# Fitting a nanobody to a bacterial DUF2325 domain

An exposed strand is an awkward thing to bind. Its backbone needs hydrogen-bond partners to replace water, while the surrounding side chains mix charges with greasy surfaces. Our target, a bacterial DUF2325 domain-containing protein, presents such a strand, flanked by loops and helices. Every structure and binding effect described here is computed, not observed.

Target sequence: MSVVIVGGNDRMAGRYKDICSSYKCKSKVFTQMPADFENKIGKPDLVIVFTGTCSHKMLGGVKKHTEKSGTPVRHLHSSSASALKNLLSEYRS

Starting nanobody: QVQLVESGGGLVQAGGSLRLSCAASGSLSRVISMGWYRQAPGKQRELVAAILRGGEINYADSVKGRFTLSRDNAKNTVYLQMNSLKPEDTAVYYCNVRLARPYWGQGTQVTVSS

The predicted pose of the binder on its target:
């Protein structure tokens, strides 16, 4: 499963990747809005948005891209490691 | 493998209602989302509504408040209740089930006349 994570703390970006890897997920993590953000989201199986730590511009970019691509979006208020683990455990057997 | 059975499309006057259903069968243990997309002539296929494994529902802004997606887990079926239909809702509606790859229904025509 491939995932894109949007939001969260810059210091947590490596941690988010490690958590995704432990659930056998490929990941891209965007804690800040890069140039060409919508194209960089690509076509993952799931987009995960940390709403409490995501800028309005990033939220808008995700919404615009995923409405066109049809990529599923899951919103989490908390950007903690535990919140991400709980979400990813839903897709484990 | 996943099989999809769609029903419920048709012709309706503006302001009317239709209910689409999609029953899924097969290997569904790792489903990411189930829902509906639509494609009007000359346009790209777009999301209408999808329900994610955890129960969160994604709606396109153009249908919020008018369309309601629901799921019957016992029957592995999703329903799209379409109210206050407009001519711009005219399209072929496709059921979608996403696992490691997307599975698509054959599509059902919805035509909203003014």
């Amino acid at each position: 499963m491939s995932v894109v994570i949007v939001g969260g703390n810059d210091r947590m970006a490596g941690r988010y990747k490690d958590i995704c890897s432990s659930y056998k997920c490929k990941s891209k993590v965007f804690t800040q809005m890069p140039a060409d953000f919508e194209n960089k989201i690509g076509k993952p199986d799931l987009v995960i948005v940390f709403t409490g730590t995501c800028s309005h511009k990033m939220l808008g970019g995700v919404k615009k891209h995923t409405e066109k691509s049809g990529t599923p979006v899951r919103h989490l208020h908390s950007s903690s490691a535990s919140a991400l683990k709980n979400l990813l455990s839903e897709y484990r057997s | 493998q996943v099989q999809l059975v769609e029903s419920g499309g048709g012709l309706v006057q503006a302001g009317g209602s239709l209910r689409l259903s999609c029953a899924a069968s097969g290997s569904l243990s790792r489903v990411i989302s189930m829902g509906w997309y639509r494609q009007a002539p000359g346009k790209q296929r777009e999301l209408v509504a999808a329900i994610l494994r955890g129960g969160e529902i994604n709606y396109a802004d153009s249908v919020k408040g008018r369309f309601t997606l629901s799921r019957d887990n016992a029957k592995n079926t999703v329903y799209l209740q379409m109210n206050s239909l407009k001519p711009e809702d005219t399209a072929v509606y496709y059921c979608n089930v996403r696992l490691a790859r997307p599975y698509w229904g054959q599509g059902t025509q919805v035509t909203v006349s003014s």

Numbering is sequential along each chain, without an antibody scheme. The site centres on the target strand Val73–Arg74–His75, preceded by the Gly70–Pro72 loop, with a helix bearing Leu87, Glu90 and Tyr91 nearby. Edited residues always belong to the binder, and the residues they touch belong to the target. Each mutant is compared with the parent, the best design so far.

## 1. Gly54→Asn

Gly54, in the binding loop CDR2, only grazes Arg74 and Glu90. The edit gives essentially unaltered computed binding, so the parent stays. Asn54 rests against Arg74 and hydrogen-bonds to it, but an exposed hydrogen bond may only repay the cost of displacing water.

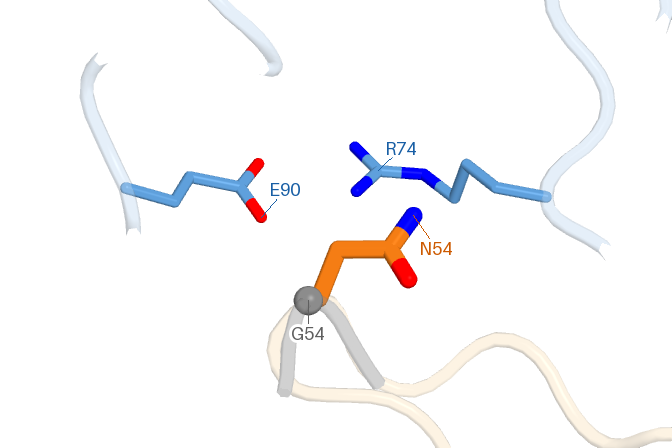
Gly54→Asn beside target Arg74 and Glu90, with the old side chain gray, the new one orange and target residues blue. Each close-up shows one of several predicted models, with close polar atoms joined by dashes; the discussion ignores those that don't recur across predictions.

## 2. Ser33→Ala

Ser33, in CDR1, lies against Pro72. Modelling suggests that the binder retains its affinity, and the parent is unchanged. Alanine keeps the contact, so the serine hydroxyl probably adds little against this nonpolar ring.

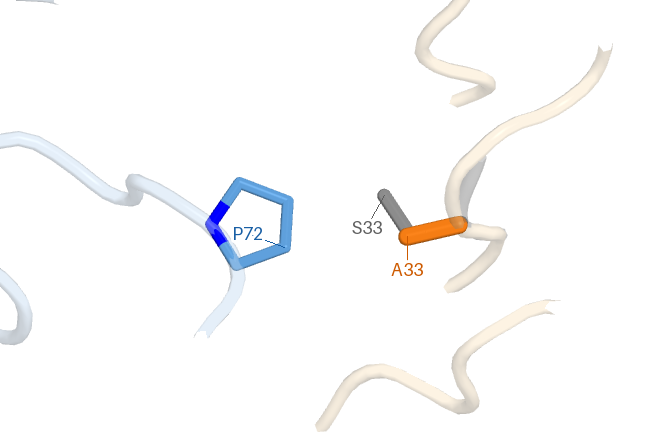
Ser33→Ala beside target Pro72.

## 3. Glu56→Asp

Glu56, in CDR2, packs against Arg74 and His75, forms a salt bridge with Arg74, and hydrogen-bonds to the backbone and side chain of His75. With aspartate, the modelled complex appears far less stable than the parent's, and the edit is dropped. No reliable bound arrangement emerges. The charge is the same but the side chain is one carbon shorter, so reach probably matters.

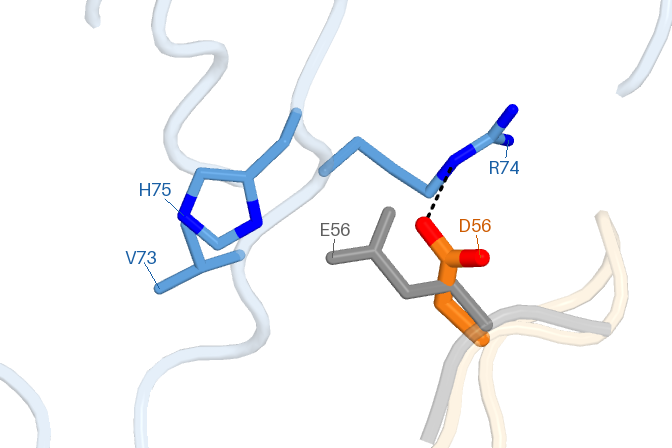
Glu56→Asp beside target Val73, Arg74 and His75.

## 4. Arg30→Gly/Ser33→Ala

Arg30, in CDR1, brushes Ser93, and Ser33 meets Pro72. The pair seems to leave predicted complex formation unaffected and is not kept. Ala33 still meets Pro72, while Gly30 has no lasting contact. Arginine's glancing touch apparently contributes little in this parent.

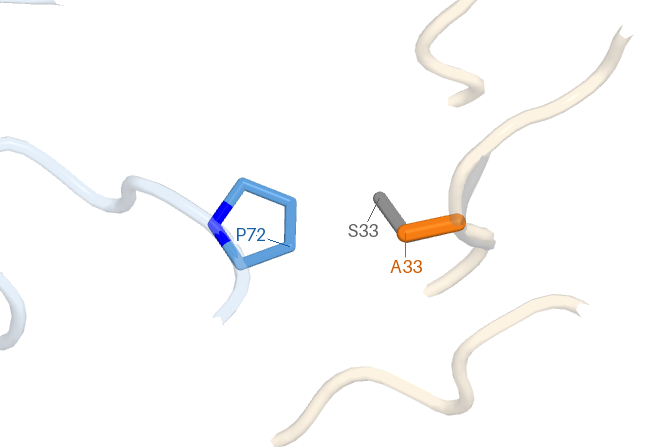
Ser33→Ala, from the double mutant, beside target Pro72.

## 5. Ser33→Leu/Leu99→Gln

Ser33 sits on Pro72, while Leu99, in CDR3, skims Asp45. The computed result is weaker binding, so the parent stands.

Both new residues keep those contacts. Elsewhere, binder Arg30 gains packing on Ser93 and binder Arg53 a backbone hydrogen bond to Arg74, but binder Asn58 loses its packing on Val73 and binder Arg98 leaves Pro72. A bulkier residue 33 may shift the fit, although Gln99 could also be responsible.

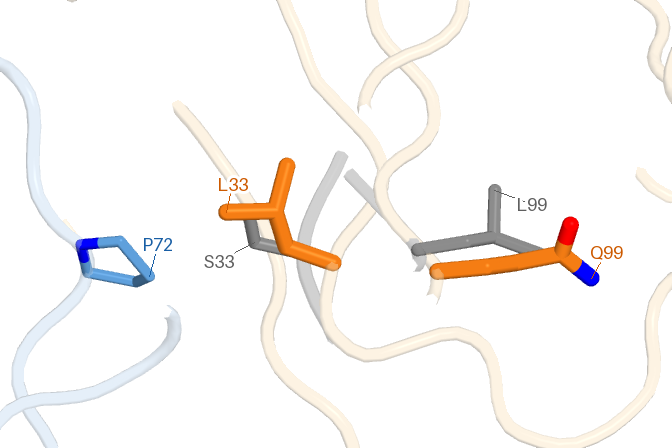
Ser33→Leu/Leu99→Gln, with target Pro72.

## 6. Arg53→Ile/Gly54→Asn/Ala100→Ser

Arg53, in CDR2, packs against Glu90 and Tyr91 and hydrogen-bonds to the Glu90 backbone. Gly54 grazes Arg74 and Glu90, and Ala100, in CDR3, grazes Asp45. Modelling suggests that the binder gains affinity, and this mutant becomes the parent.

Ile53 keeps the packing without the hydrogen bond, Asn54 leans on Arg74, and Ser100 remains marginal. Binder Arg30 now settles against Ser93. Asn54 made no difference alone, which points to the other edits or the combination. Isoleucine may be cheaper to strip of water than arginine, but its effect is not isolated.

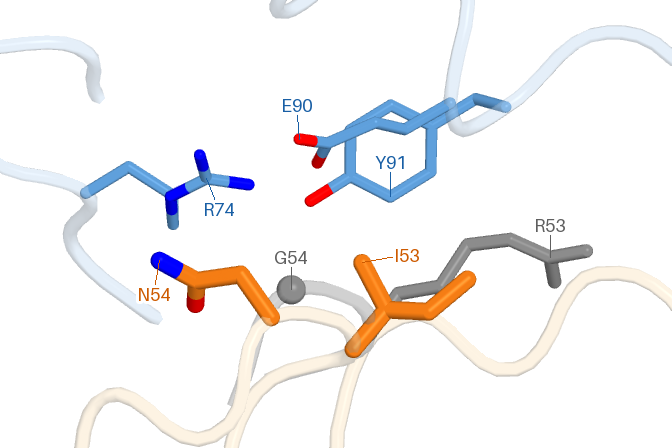
Arg53→Ile/Gly54→Asn beside target Arg74, Glu90 and Tyr91.

## 7. Arg30→Tyr/Leu52→Gln/Asn54→Glu

Arg30 touches and hydrogen-bonds to Ser93. Leu52, in CDR2, covers Pro72 and Arg74, and Asn54 also meets Arg74. The predicted complex appears much less stable, and the parent is retained. The mutant finds no convincing position on the target. Glutamine may suit leucine's nonpolar seat poorly, and Glu54 could repel target Glu90, but the causes cannot be separated.

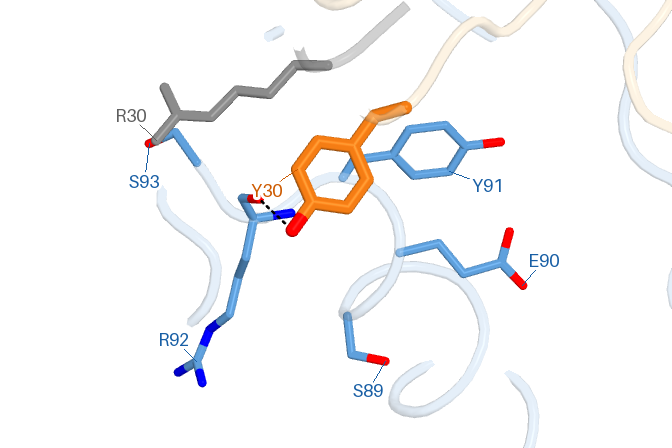
Arg30→Tyr beside target residues Ser89 through Ser93.

## 8. Arg30→Asn/Leu52→Met

Arg30 again starts on Ser93, and Leu52 on Pro72 and Arg74. These edits seem to strongly disfavor complex formation in the model and are discarded. Asn30 only skims Tyr91, Arg92 and Ser93, while Met52 keeps leucine's partners. The lost hydrogen bond or methionine's more flexible, unbranched shape could contribute, though the contacts do not explain so large a drop.

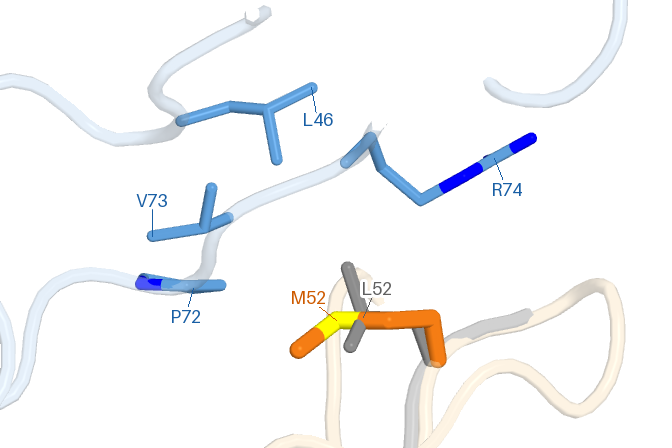
Leu52→Met beside target Leu46, Pro72, Val73 and Arg74.

## 9. Leu99→Met/Pro102→Gln

Neither of these CDR3 residues is in steady contact with the target in the parent. The computed outcome is tighter binding, and the mutant takes over as parent. Met99 and Gln102 make no steady contact either, so any effect is presumably indirect. Replacing proline frees the backbone and might let the loop settle differently.

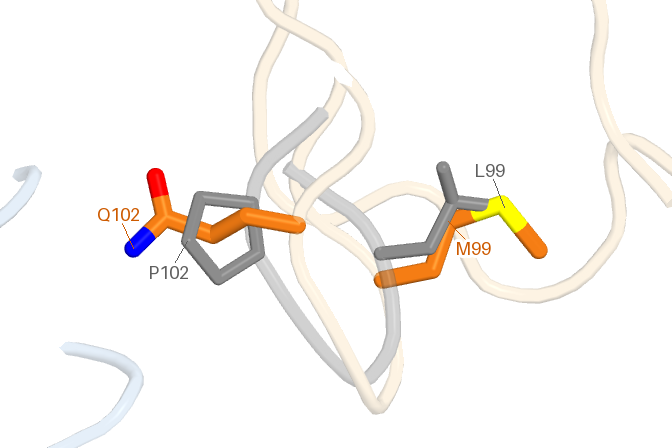
Leu99→Met/Pro102→Gln, with no target residue near enough to draw.

## 10. Arg30→Ser/Ile32→Thr/Leu52→Ile

Arg30 now hydrogen-bonds to the Tyr91 backbone and lies along Arg92 and Ser93. Ile32, in CDR1, nestles among Met1, Asp45, Leu46 and Tyr91, and Leu52 spans Pro72 and Arg74. Modelling suggests that the binder loses much of its affinity, so the parent stays. No dependable complex is found. Threonine brings a hydroxyl to a largely nonpolar patch, isoleucine moves the branch at 52, and serine shortens the reach at 30; any of these could matter.

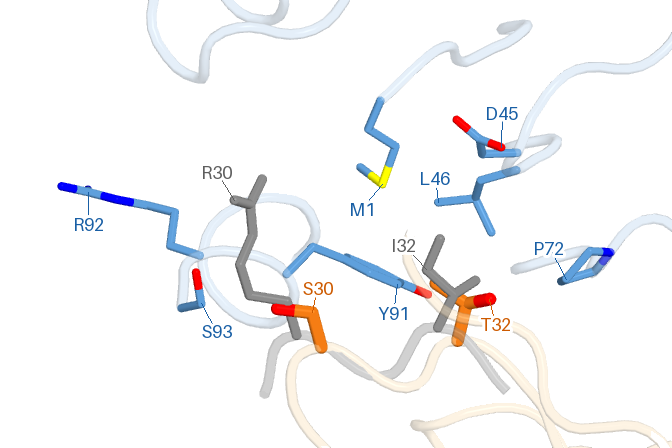
Ile32→Thr and Arg30→Ser amid target Met1, Asp45, Leu46, Pro72, Tyr91, Arg92 and Ser93.

## 11. Leu52→Tyr

This edit changes only the leucine lying on Pro72 and Arg74. The modelled complex appears far less stable, and leucine is kept. The mutant has no well-defined binding position, plausibly because the ring does not fit. Together with the glutamine, methionine and isoleucine mutants, this suggests a spot that selects for shape as well as hydrophobicity.

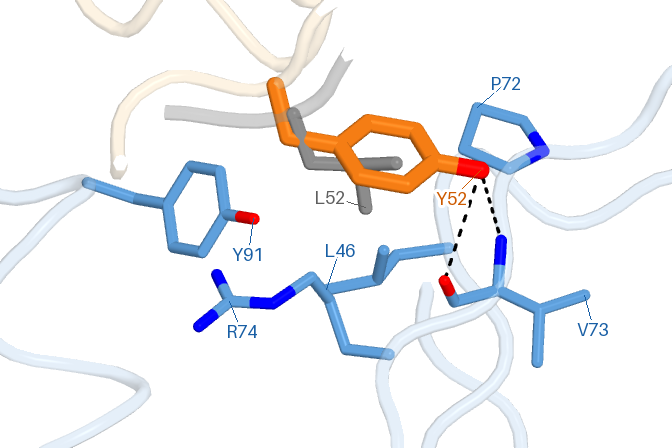
Leu52→Tyr among target Leu46, Pro72, Val73, Arg74 and Tyr91.

## 12. Asn54→Trp

Asn54 rests on Arg74 and hydrogen-bonds to it. Relative to the parent, tryptophan seems to favor predicted complex formation, and it is carried forward.

Trp54 packs against Leu46, Arg74, Leu87 and Glu90 and hydrogen-bonds to the Leu87 backbone. The indole probably covers nonpolar surface beyond asparagine's reach while satisfying its own NH. The gain comes even though binder Arg30 loses its Tyr91 hydrogen bond and Ser93 packing and approaches the like-charged Arg92.

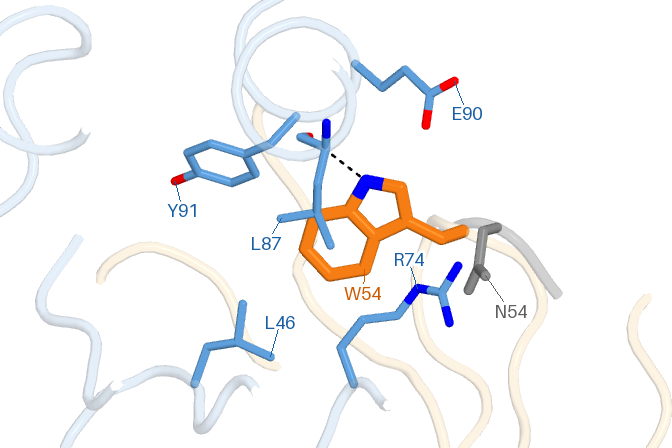
Asn54→Trp among target Leu46, Arg74, Leu87, Glu90 and Tyr91.

## 13. Glu56→Tyr/Tyr59→Phe

Glu56 holds its salt bridge to Arg74 and hydrogen bonds to His75, while Tyr59, also in CDR2, just brushes Glu67. Computed binding is much weaker, and neither edit is kept. Tyr56 merely packs on Arg74, and Phe59 has no persistent contact. Losing glutamate's polar network is the likelier cause, given the aspartate result.

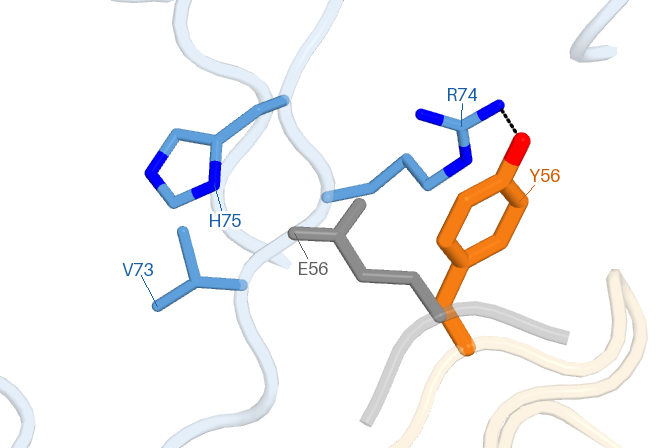
Glu56→Tyr beside target Val73, Arg74 and His75.

## 14. Glu56→Gln

Here the glutamate linking Arg74 and His75 becomes a neutral amide of similar length. Modelling suggests that the binder loses affinity, so Glu56 remains. Gln56 keeps the packing and the hydrogen bond to the His75 backbone, but loses the salt bridge and the bond to the histidine side chain. The penalty is milder than aspartate's in an earlier parent, suggesting that length preserves part of the network and charge completes it.

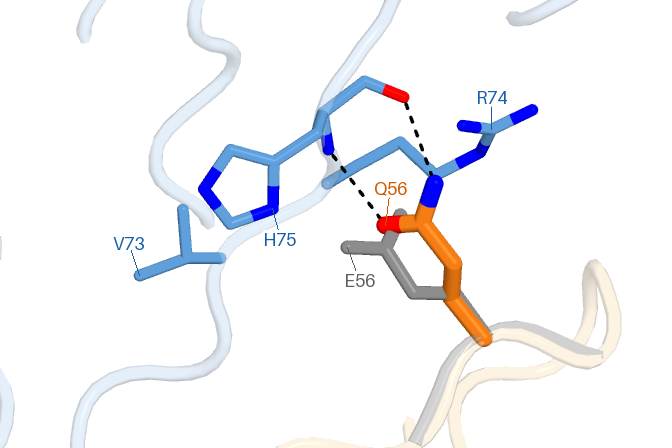
Glu56→Gln beside target Val73, Arg74 and His75.

## 15. Leu52→Phe/Glu56→Arg/Arg98→Trp

Leu52 covers Pro72 and Arg74, and Glu56 engages Arg74 and His75. Arg98, in CDR3, lies on Pro72 and hydrogen-bonds to the Gly70 backbone. The predicted complex appears far less stable, leaving the parent in place. No trustworthy structure results. A ring at 52, a positive charge facing Arg74 and the loss of Arg98 are all plausible causes.

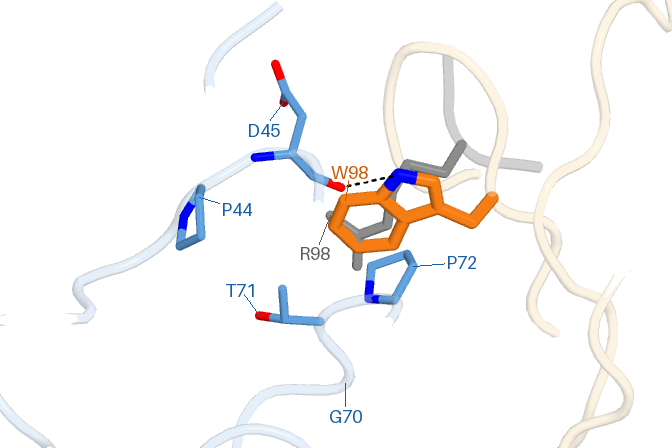
Arg98→Trp beside target Pro44, Asp45, Gly70, Thr71 and Pro72.

## 16. Arg98→Ala

This edit trims the arginine that contacts Gly70 and Pro72 to a methyl group. In the model, it seems to strongly disfavor complex formation, so Arg98 is retained. The mutant cannot be placed on the target with confidence. Arginine probably anchors this loop by pairing a long stem for packing with a hydrogen-bonding tip, and alanine offers neither.

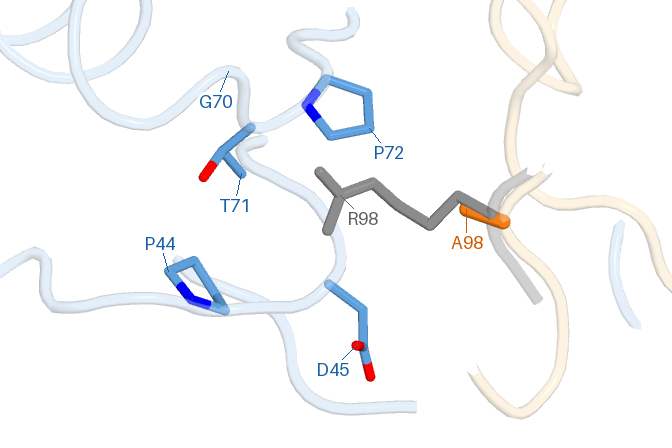
Arg98→Ala, laid onto the parent's pose, beside target Pro44, Asp45, Gly70, Thr71 and Pro72.

## 17. Arg30→Lys/Ser33→Tyr/Leu52→Ser

Arg30 lies against Tyr91 and the like-charged Arg92, Ser33 against Pro72, and Leu52 against Pro72 and Arg74. Computed binding is far weaker, and the parent stands. No credible docking emerges. Tyrosine may crowd Pro72 while serine leaves a gap beside it, though no edit can be singled out.

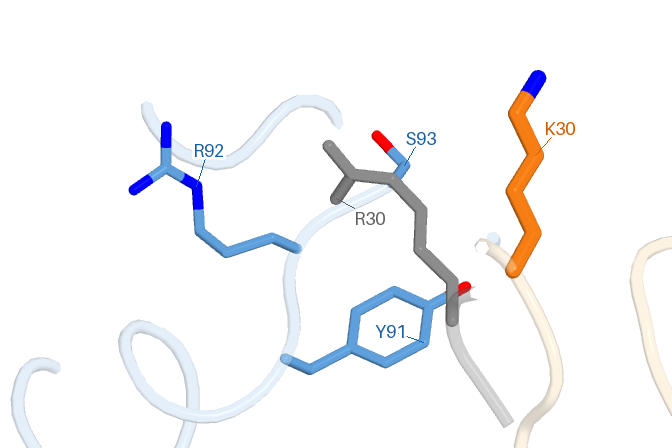
Arg30→Lys beside target Tyr91, Arg92 and Ser93.

## What this target wants from a binder

The best design is mutant 12, carrying Arg53→Ile/Gly54→Trp/Leu99→Met/Ala100→Ser/Pro102→Gln relative to the start. It is predicted to bind far better than the starting nanobody, with a confidently modelled interface.

Final nanobody: QVQLVESGGGLVQAGGSLRLSCAASGSLSRVISMGWYRQAPGKQRELVAAILIWGEINYADSVKGRFTLSRDNAKNTVYLQMNSLKPEDTAVYYCNVRMSRQYWGQGTQVTVSS

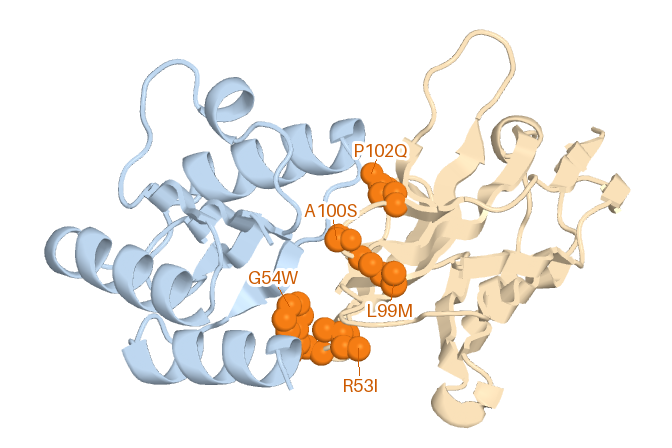
The whole final complex, with the target pale blue, the binder pale orange and side chains differing from the start as orange spheres.

The predictions favor a binder that surrounds target Arg74. Binder Glu56 supplies the length and negative charge to engage it and His75, Leu52 fits between it and Pro72, and Trp54 extends a large aromatic surface to target Leu46 and Leu87. At the neighbouring target loop, they favor binder Arg98 on Gly70 and Pro72, and a small residue, serine or alanine, at binder position 33.

Binder Ile32 packs against target Met1, Asp45 and Tyr91, while binder Tyr37 and Asn58 hydrogen-bond to the backbones of target Gly70 and Val73. Binder Asp61 forms a salt bridge with target Lys63. None of these was edited alone, so their individual importance is uncertain. Ile53, Met99, Ser100 and Gln102 arrived in groups and are not among the final contacts.

The predictions argue against shortening or neutralizing Glu56, trimming Arg98, or putting tyrosine at 52. With less certainty, they also disfavor the other replacements tried for Leu52 and added bulk at 33.